# Shaping an antibody Fv against a bacterial phosphatidylethanolamine-binding protein

The starting design was an antibody Fv that sat across a loop-rich surface of its target, a bacterial phosphatidylethanolamine-binding protein. All structures and binding outcomes here were computed from modelled interfaces, not measured.

Target: MTIKSPAFEQNQSIPVLYTCEGDDINPSLVFSDIPENTKSLALIMSDPDAPRGTFTHWLIWNISPELTEIEENEWPEGAEQGLNDGGSLGYMGPCPGQGIHHYHFTLYALSKKLDVNSNIKKEGLEREIETCLIEKAELMGLYRRQN

Starting design: VH: EVQLVQSGAEVKKPGASVKVSCKASGYTFTRFAIYWVRQAPGQGLEWIGEIVPVSGETNFNEKFKSRATLTVDTSTSTAYLELSSLRSEDTAVYYCARAGYKTYWGQGTLVTVSS VL: DIQMTQSPSSLSASVGDRVTITCKASQNVDYLFAWFQQKPGKAPKGLIYSVSLLESGVPSRFSGSGSGTDFTLTISSLQPEDFATYYCQQSLYTPFTFGQGTKVEIK

In silico complex, binder last:
């Protein structure tokens, strides 16, 4: 299983459009080679370089295993999105205070759909994922404040 | 255009309660936390607490936790602050604000507590 | 709780002057740090978010800078409408906290 973006390569810069210095919208993400027995997908975007420890930018689950792409600025039909650490549901773009930060988009293939509340935190979602995980894959992008 | 419109000024006696409303428009109400801040006359800004509209989950400044109640009505896109056991030092302008990178403020509600 | 300390608490300046206001946090808050302007009898208004990004409609004479625990608001050429109190805020840690404010008066 792989996760890629048409917008940036693995270990390369995330374009400004997808950050606090741009439109603050999610980039397009493309999924390949999803395991046959997958019943749902989940994705967590996080920044381990934030001052308070890991900052959660995006929690999304119950993505259809038939979905091969999350489009730019899209809430996939049937998927649920949780509260990011900035206080909104869904995607919050990179906005590092200083230096280059590493943004991890981790895709999880799950053997069941999750029945969890939209107020679940990253750690709670990870615990639920662990009970039914088939495979995971990661895309990592970089961002440094332009101004 | 994001707007937060609050209820009008209130005059209360010590020991009473007050309930301030904050009606949101111009965005999807359930997607952003609402928080409350107060400002006593001639003083700075003090955070009271926040509410996540989709779940009703709250988090409070410990100073207010025993007297403050935050609620939402998602059908009317309205948040509420209720403050009980009012004292004269609770005289302030109370603001609601929407969380996120950018902060949007309500116009404020003056609550006067006097005998 | 994160302590936010502004300097100075008040200042007087002439139209056209460069004004600098500083804010120091007791911990690194630069991920979610903002400046607000408040005119007498009005609600606070977003001025700068995420340290250095101007809110919509904010004039380019306003700028924010800093990182970690040390932040600066600069007005490059003070105008009569900039008479106000300025607050810094952190929203990375709960409870959210504000600086004590800096009152800017026109000479």
């Amino acid at each position: 299983m792989t996760i890629k973006s048409p917008a940036f390569e693995q270990n390369q810069s995330i374009p400004v459009l997808y950050t606090c210095e741009g439109d603050d919208i999610n980039p397009s993400l493309v999924f390949s080679d999803i395991p046959e027995n997958t019943k749902s997908l989940a994705l967590i975007m996080s920044d381990p370089d934030a001052p308070r420890g890991t900052f959660t930018h995006w929690l999304i689950w119950n993505i259809s295993p038939e979905l091969t792409e999350i489009e730019e600025n899209e809430w996939p039909e049937g998927a649920e999105q949780g509260l990011n650490d900035g206080g909104s549901l869904g995607y919050m773009g990179p906005c590092p205070g200083q230096g280059i930060h590493h943004y991890h988009f981790t895709l999880y293939a799950l053997s069941k759909k999750l029945d969890v509340n939209s107020n679940i935190k990253k750690e709670g979602l990870e615990r639920e994922i662990e009970t039914c995980l088939i495979e995971k894959a990661e895309l990592m992008g970089l961002y440094r404040r332009q101004n | 255009e994001v707007q937060l419109v609050q209820s009008g000024a209130e005059v209360k006696k010590p020991g009473a309660s007050v309930k301030v409303s904050c009606k949101a428009s111009g965005y999807t109400f359930t997607r952003f936390a609402i928080y409350w801040v107060r400002q006593a006359p001639g003083q700075g800004l003090e955070w009271i607490g926040e509410i996540v509209p989709v779940s009703g989950e709250t988090n409070f400044n410990e100073k207010f936790k025993s007297r403050a109640t935050l609620t939402v009505d998602t059908s009317t896109s309205t948040a509420y602050l209720e403050l009980s056991s009012l004292r004269s030092e609770d005289t302030a302008v109370y603001y609601c604000a929407r969380a996120g990178y950018k902060t949007y403020w309500g116009q404020g509600t003056l609550v006067t507590v006097s005998s | 709780d994160i302590q936010m300390t502004q300097s100075p608490s008040s200042l007087s300046a002439s139209v056209g002057d460069r004004v600098t206001i500083t804010c120091k946090a007791s911990q690194n808050v630069d991920y979610l740090f903002a400046w607000f302007q408040q005119k007498p009898g009005k609600a606070p208004k977003g001025l700068i978010y995420s340290v250095s990004l101007l809110e919509s409609g904010v004039p380019s004479r306003f700028s924010g800078s800093g990182s970690g625990t040390d932040f600066t608001l600069t007005i490059s050429s003070l105008q009569p409408e900039d008479f106000a109190t300025y607050y810094c805020q952190q929203s990375l840690y709960t409870p959210f906290t504000f600086g004590q404010g800096t009152k800017v008066e026109i000479k």

Numbering runs sequentially along each chain, and binder residues are labelled heavy or light.

Heavy Arg31 and Ala33 formed backbone hydrogen bonds with target Leu89 and Gly87, while heavy Tyr101 lay against target Cys20, Asp24, Met92 and Cys95. Light Tyr31 reached the target's strands, hydrogen-bonding to Asp47 and His57, and light Leu32 and Leu92 rested on target Phe55.

## Trial 1: heavy Y101R/light D30S

The predicted binding verdict on heavy Y101R/light D30S was a large improvement. In CDR-H3, heavy Arg101 kept the tyrosine's contacts with target Cys20, Met92 and Cys95 and its hydrogen bond to the Gly93 backbone, and added a salt bridge to Asp24. Light Ser30 only grazed target Gly97, where the aspartate had packed. The salt bridge was the likelier cause, but neither substitution was tested alone. Both were carried forward.

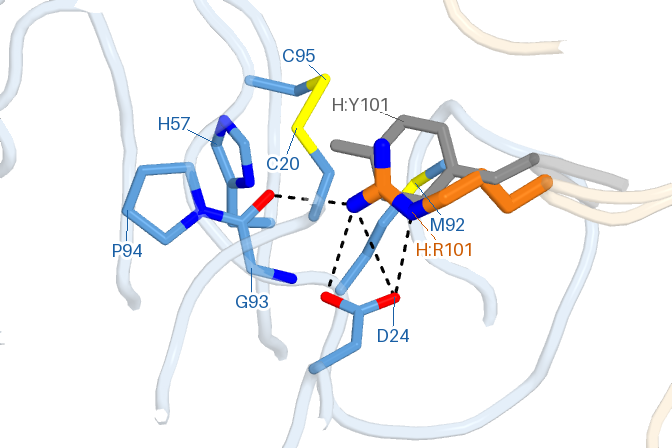
Heavy Y101R beside target Cys20, Asp24, Met92 and Cys95, with the old side chain gray, the new one orange and target residues blue. Each close-up shows one of several predicted models, with close polar atoms joined by dashes; some don't hold up in repeat predictions, and the text doesn't count them.

## Trial 2: light V51I/L92F

Next to the best design so far, light V51I/L92F was predicted to bind far worse. Light Leu92 had touched target Pro51, Arg52 and Phe55, but phenylalanine kept only Phe55. Light Ile51 brushed target Gly97 and Arg145, and light Tyr31 lost hydrogen bonds to target Asp47 and Tyr103. The rigid ring may have fitted poorly, though the two effects were not separated.

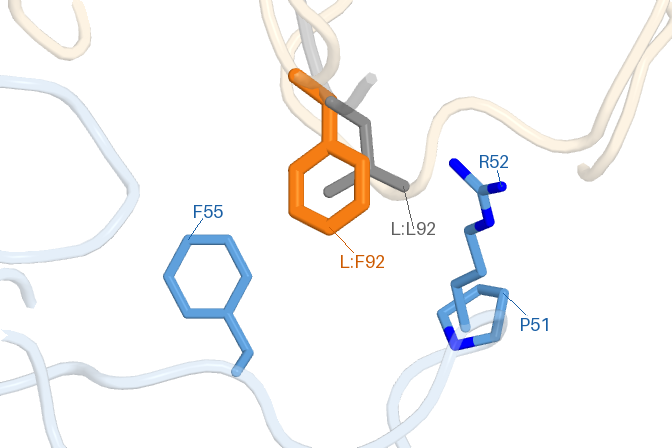
Light L92F with target Pro51, Arg52 and Phe55.

## Trial 3: light L53W

With light L53W present, modelled binding appeared greatly diminished. The leucine, in CDR-L2, had rested on target Cys20. The variant could not be placed reliably, so crowding by the larger tryptophan was only a guess.

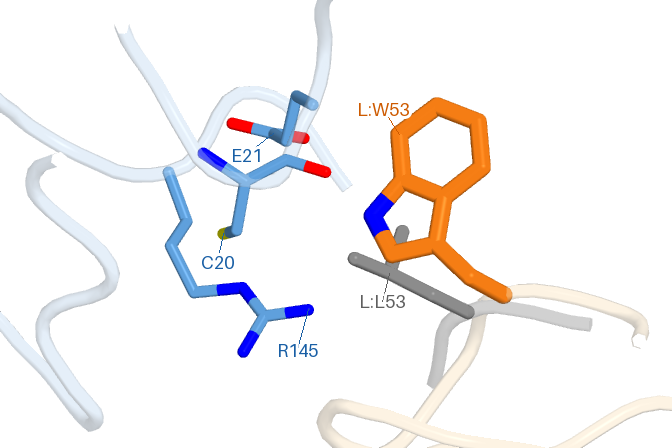
Light L53W near target Cys20, Glu21 and Arg145.

## Trial 4: heavy E57Q/R101L

For heavy E57Q/R101L, the computed verdict was much weaker binding. No dependable pose emerged. Heavy Glu57 had hydrogen-bonded to target Asn119, and leucine could not replace the salt bridge from heavy Arg101 to target Asp24, so either substitution could have contributed.

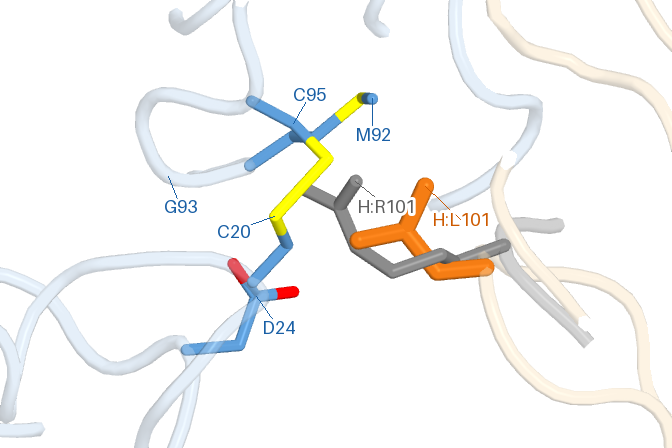
Heavy R101L among target Cys20, Asp24, Met92 and Cys95.

## Trial 5: light S30Y

Compared with the best design so far, light S30Y was expected to bind far worse. The CDR-L1 serine had skimmed target Gly97, whereas tyrosine lay on Ala50 and Pro51. Meanwhile, hydrogen bonds from heavy Gly100 to target Gly86 and from light Tyr31 to target Asp47 disappeared. Accommodating the ring seemed to unsettle both chains.

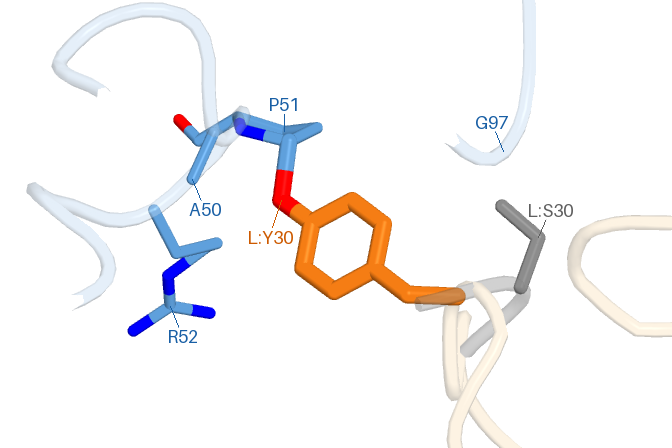
Light S30Y with target Ala50, Pro51 and Gly97.

## Trial 6: heavy G100T/light L53Y

In the presence of heavy G100T/light L53Y, predicted binding fell sharply. Heavy Gly100 had bonded backbone to backbone with target Gly86, and light Leu53 had met target Cys20. Both substitutions added bulk, but without a trustworthy pose, contacts could not explain the loss.

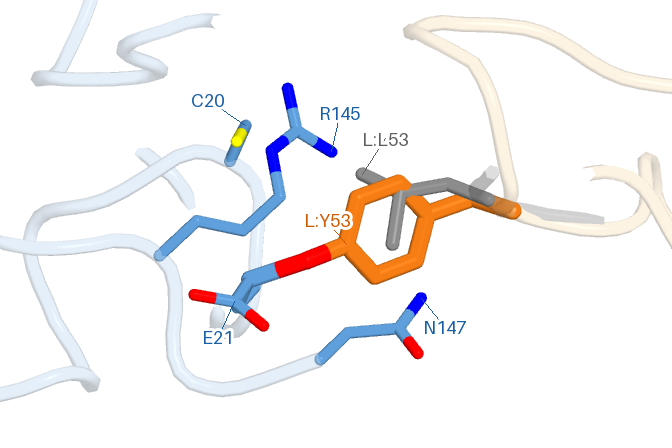
Light L53Y near target Cys20, Glu21 and Arg145.

## Trial 7: light L53F

The verdict on light L53F was a large drop in predicted binding. Phenylalanine kept the leucine's contact with target Cys20 and added Glu21, Cys95 and Arg145, while light Tyr31 lost its bond to target Tyr103. Touching more residues need not mean fitting better: as with tryptophan, the ring was probably too bulky here.

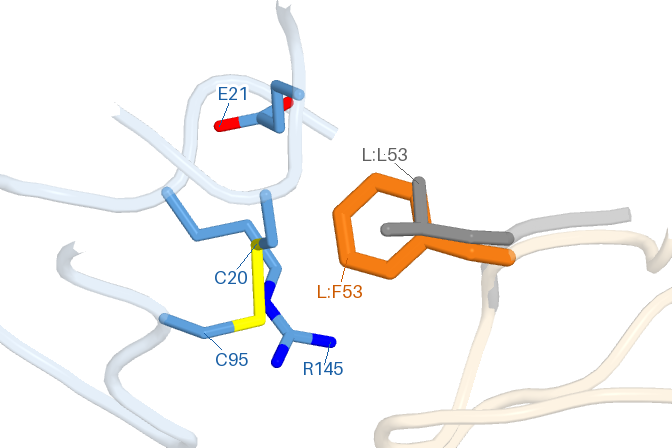
Light L53F among target Cys20, Glu21, Cys95 and Arg145.

## Trial 8: heavy F32P

Against the best design so far, heavy F32P was modelled to bind far worse. The phenylalanine had covered target Ser88, and the variant's placement was uncertain. Proline restricts the backbone, so it may have disturbed the flanking hydrogen bonds of heavy Arg31 and Ala33.

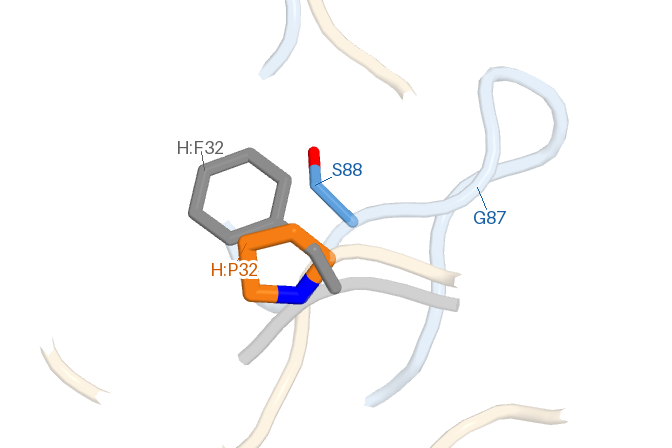
Heavy F32P, laid onto the earlier design's pose, beside target Gly87 and Ser88.

## Trial 9: light S52G/L92W

With light S52G/L92W, computed binding appeared much reduced. Glycine gave up light Ser52's hydrogen bond to target Arg145, and light Trp92 kept target Arg52 and Phe55 but lost Pro51. Light Tyr31 also lost its packing against target His57 and its bond to Tyr103. Either substitution might have been responsible.

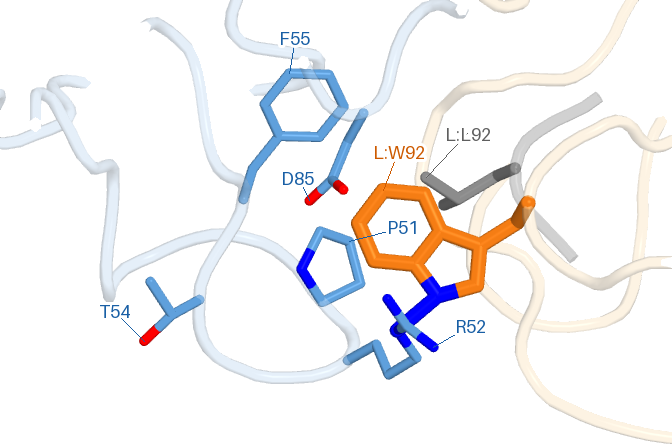
Light L92W with target Pro51, Arg52, Thr54 and Phe55.

## Trial 10: light L92W

For light L92W alone, the predicted verdict was much poorer binding. Tryptophan traded target Pro51 for Asp85, and light Tyr31 lost its bonds to target Asp47 and Tyr103. This substitution was thus harmful by itself. Together with trial 2, it suggested that a ring here shifted how the light chain sat.

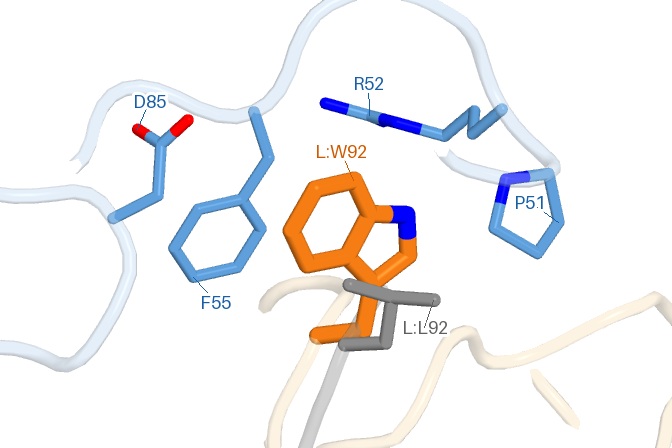
Light L92W with target Pro51, Arg52, Phe55 and Asp85.

## Trial 11: heavy T30A/R101Y and light L53M/Y93N

Next to the best design so far, heavy T30A/R101Y with light L53M/Y93N was predicted to bind far worse. Restoring heavy Tyr101 removed the charge facing target Asp24, and light Y93N removed a ring from target Arg52. Light Leu53 had contacted target Cys20, while heavy Thr30 had scarcely reached target Leu89. With four substitutions and no reliable pose, the cause stayed open.

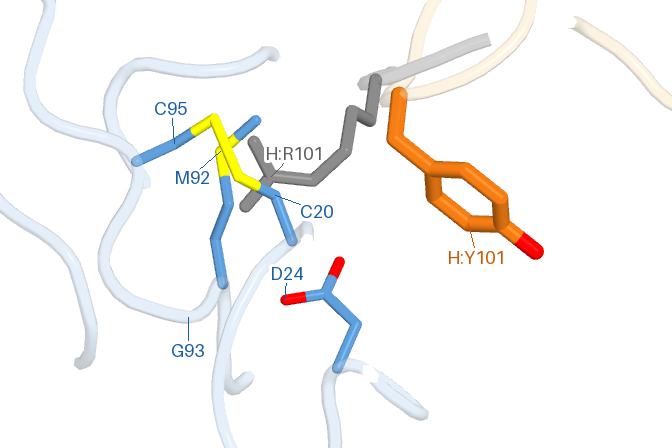
Heavy R101Y, laid onto the earlier design's pose, near target Cys20, Asp24 and Met92.

## Trial 12: heavy V52T

In the presence of heavy V52T, modelled binding appeared diminished. Both side chains leaned on target Leu83 from CDR-H2, so the contacts did not explain the result. Threonine swaps one of valine's methyl groups for a hydroxyl, plausibly a poorer neighbour for leucine.

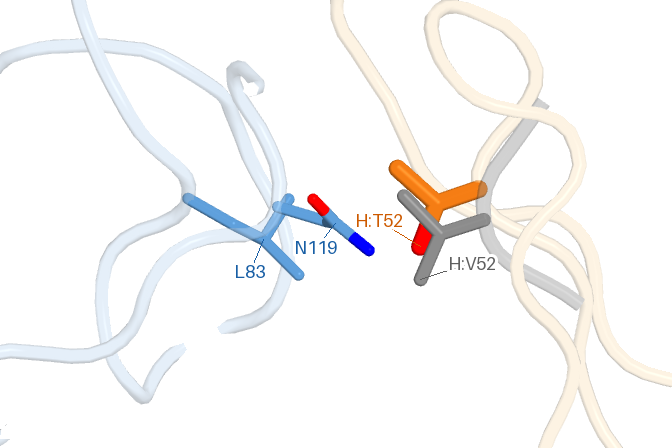
Heavy V52T beside target Leu83 and Asn119.

## Trial 13: heavy G100I

The computed verdict on heavy G100I was a large loss of binding. Isoleucine spread over target Gly86, Gly87, Ser88 and Met92 but lost glycine's backbone bond to Gly86. Distant contacts changed too, with light Leu32 leaving target Phe55. Having no side chain probably let glycine bring its backbone close to this loop.

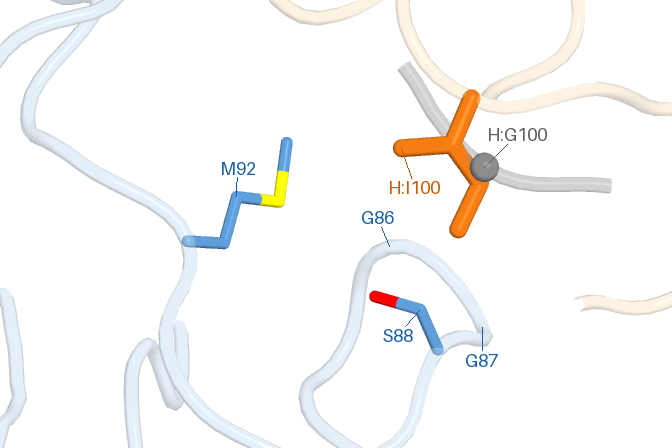
Heavy G100I with target Gly86, Gly87, Ser88 and Met92.

## Trial 14: heavy A99R

Relative to the best design so far, still that of trial 1, heavy A99R was predicted to bind better. Alanine had hardly reached target Gly86 and Gly87, whereas arginine lay along Gly87 and hydrogen-bonded to the Asp85 backbone. Its long, flexible side chain apparently delivered a donor that alanine lacked. The substitution was kept.

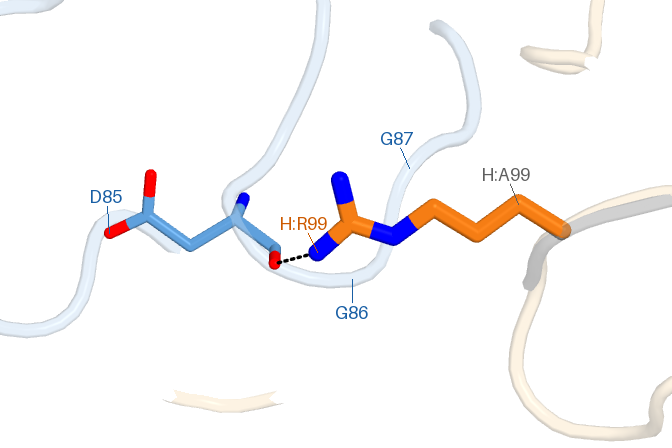
Heavy A99R beside target Asp85, Gly86 and Gly87.

## Trial 15: light S30D/Y31F/V51I/E55F

With light S30D/Y31F/V51I/E55F, predicted binding appeared enhanced. The restored light Asp30 touched target Pro51 and hydrogen-bonded to the Gly97 backbone, despite lying near the like charge of Asp47. Light Phe31 gave up tyrosine's bonds to target Asp47, His57 and Tyr103 and nestled against Phe55, Met92 and Cys95. Those bonds were therefore dispensable here, and their loss in earlier trials may have been only a symptom of poor fit.

Light Ile51 met target Gly97, where valine had made no lasting contact, and light position 55 had no steady partner before or after. All four substitutions were kept, though none could be credited individually.

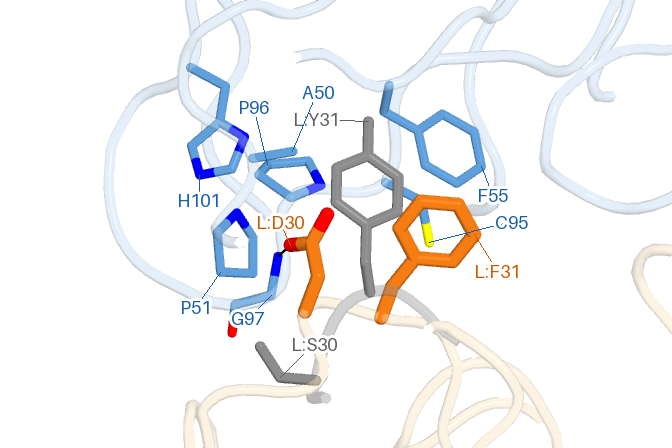
Light S30D/Y31F among target Pro51, Phe55, Cys95 and Gly97.

## The resulting design

The best design overall came from trial 15 and was predicted to bind far better than the start, with a confidently modelled interface. Its net substitutions were heavy A99R/Y101R and light Y31F/V51I/E55F.

Final design: VH: EVQLVQSGAEVKKPGASVKVSCKASGYTFTRFAIYWVRQAPGQGLEWIGEIVPVSGETNFNEKFKSRATLTVDTSTSTAYLELSSLRSEDTAVYYCARRGRKTYWGQGTLVTVSS VL: DIQMTQSPSSLSASVGDRVTITCKASQNVDFLFAWFQQKPGKAPKGLIYSISLLFSGVPSRFSGSGSGTDFTLTISSLQPEDFATYYCQQSLYTPFTFGQGTKVEIK

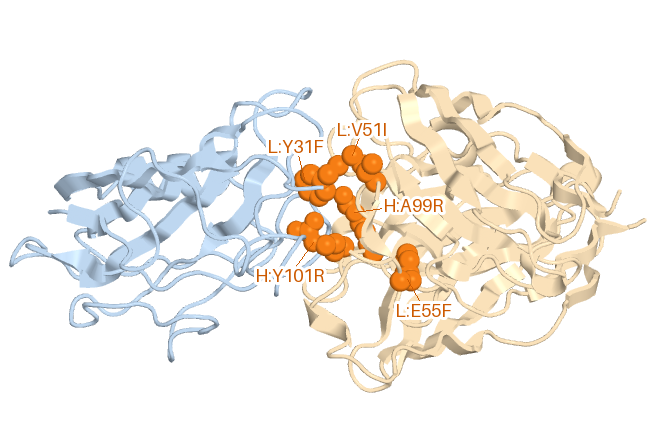
The whole final complex, with the target pale blue, the binder pale orange and side chains that differ from the start as orange spheres.

## What this target wants from a binder

The predictions favored close backbone pairing with the target's Asp85 to Leu89 loop through heavy Arg31, Ala33 and Gly100, supported by a long hydrogen-bond donor at heavy 99. They also favored designs with arginine at heavy 101, which combined packing with a charge opposite target Asp24, although it was never tested alone.

Medium-sized nonpolar side chains did best at heavy 52 (valine on target Leu83), light 53 (leucine on target Cys20) and light 92 (leucine on target Arg52 and Phe55). At light 31, every leading design placed an aromatic ring against target Phe55 and Cys95, with or without a hydroxyl.

The predictions argued against aromatic rings at light 30, 53 and 92, bulk at heavy 100, proline at heavy 32 and a hydroxyl at heavy 52. Added bulk often gained local contacts while costing others across the interface.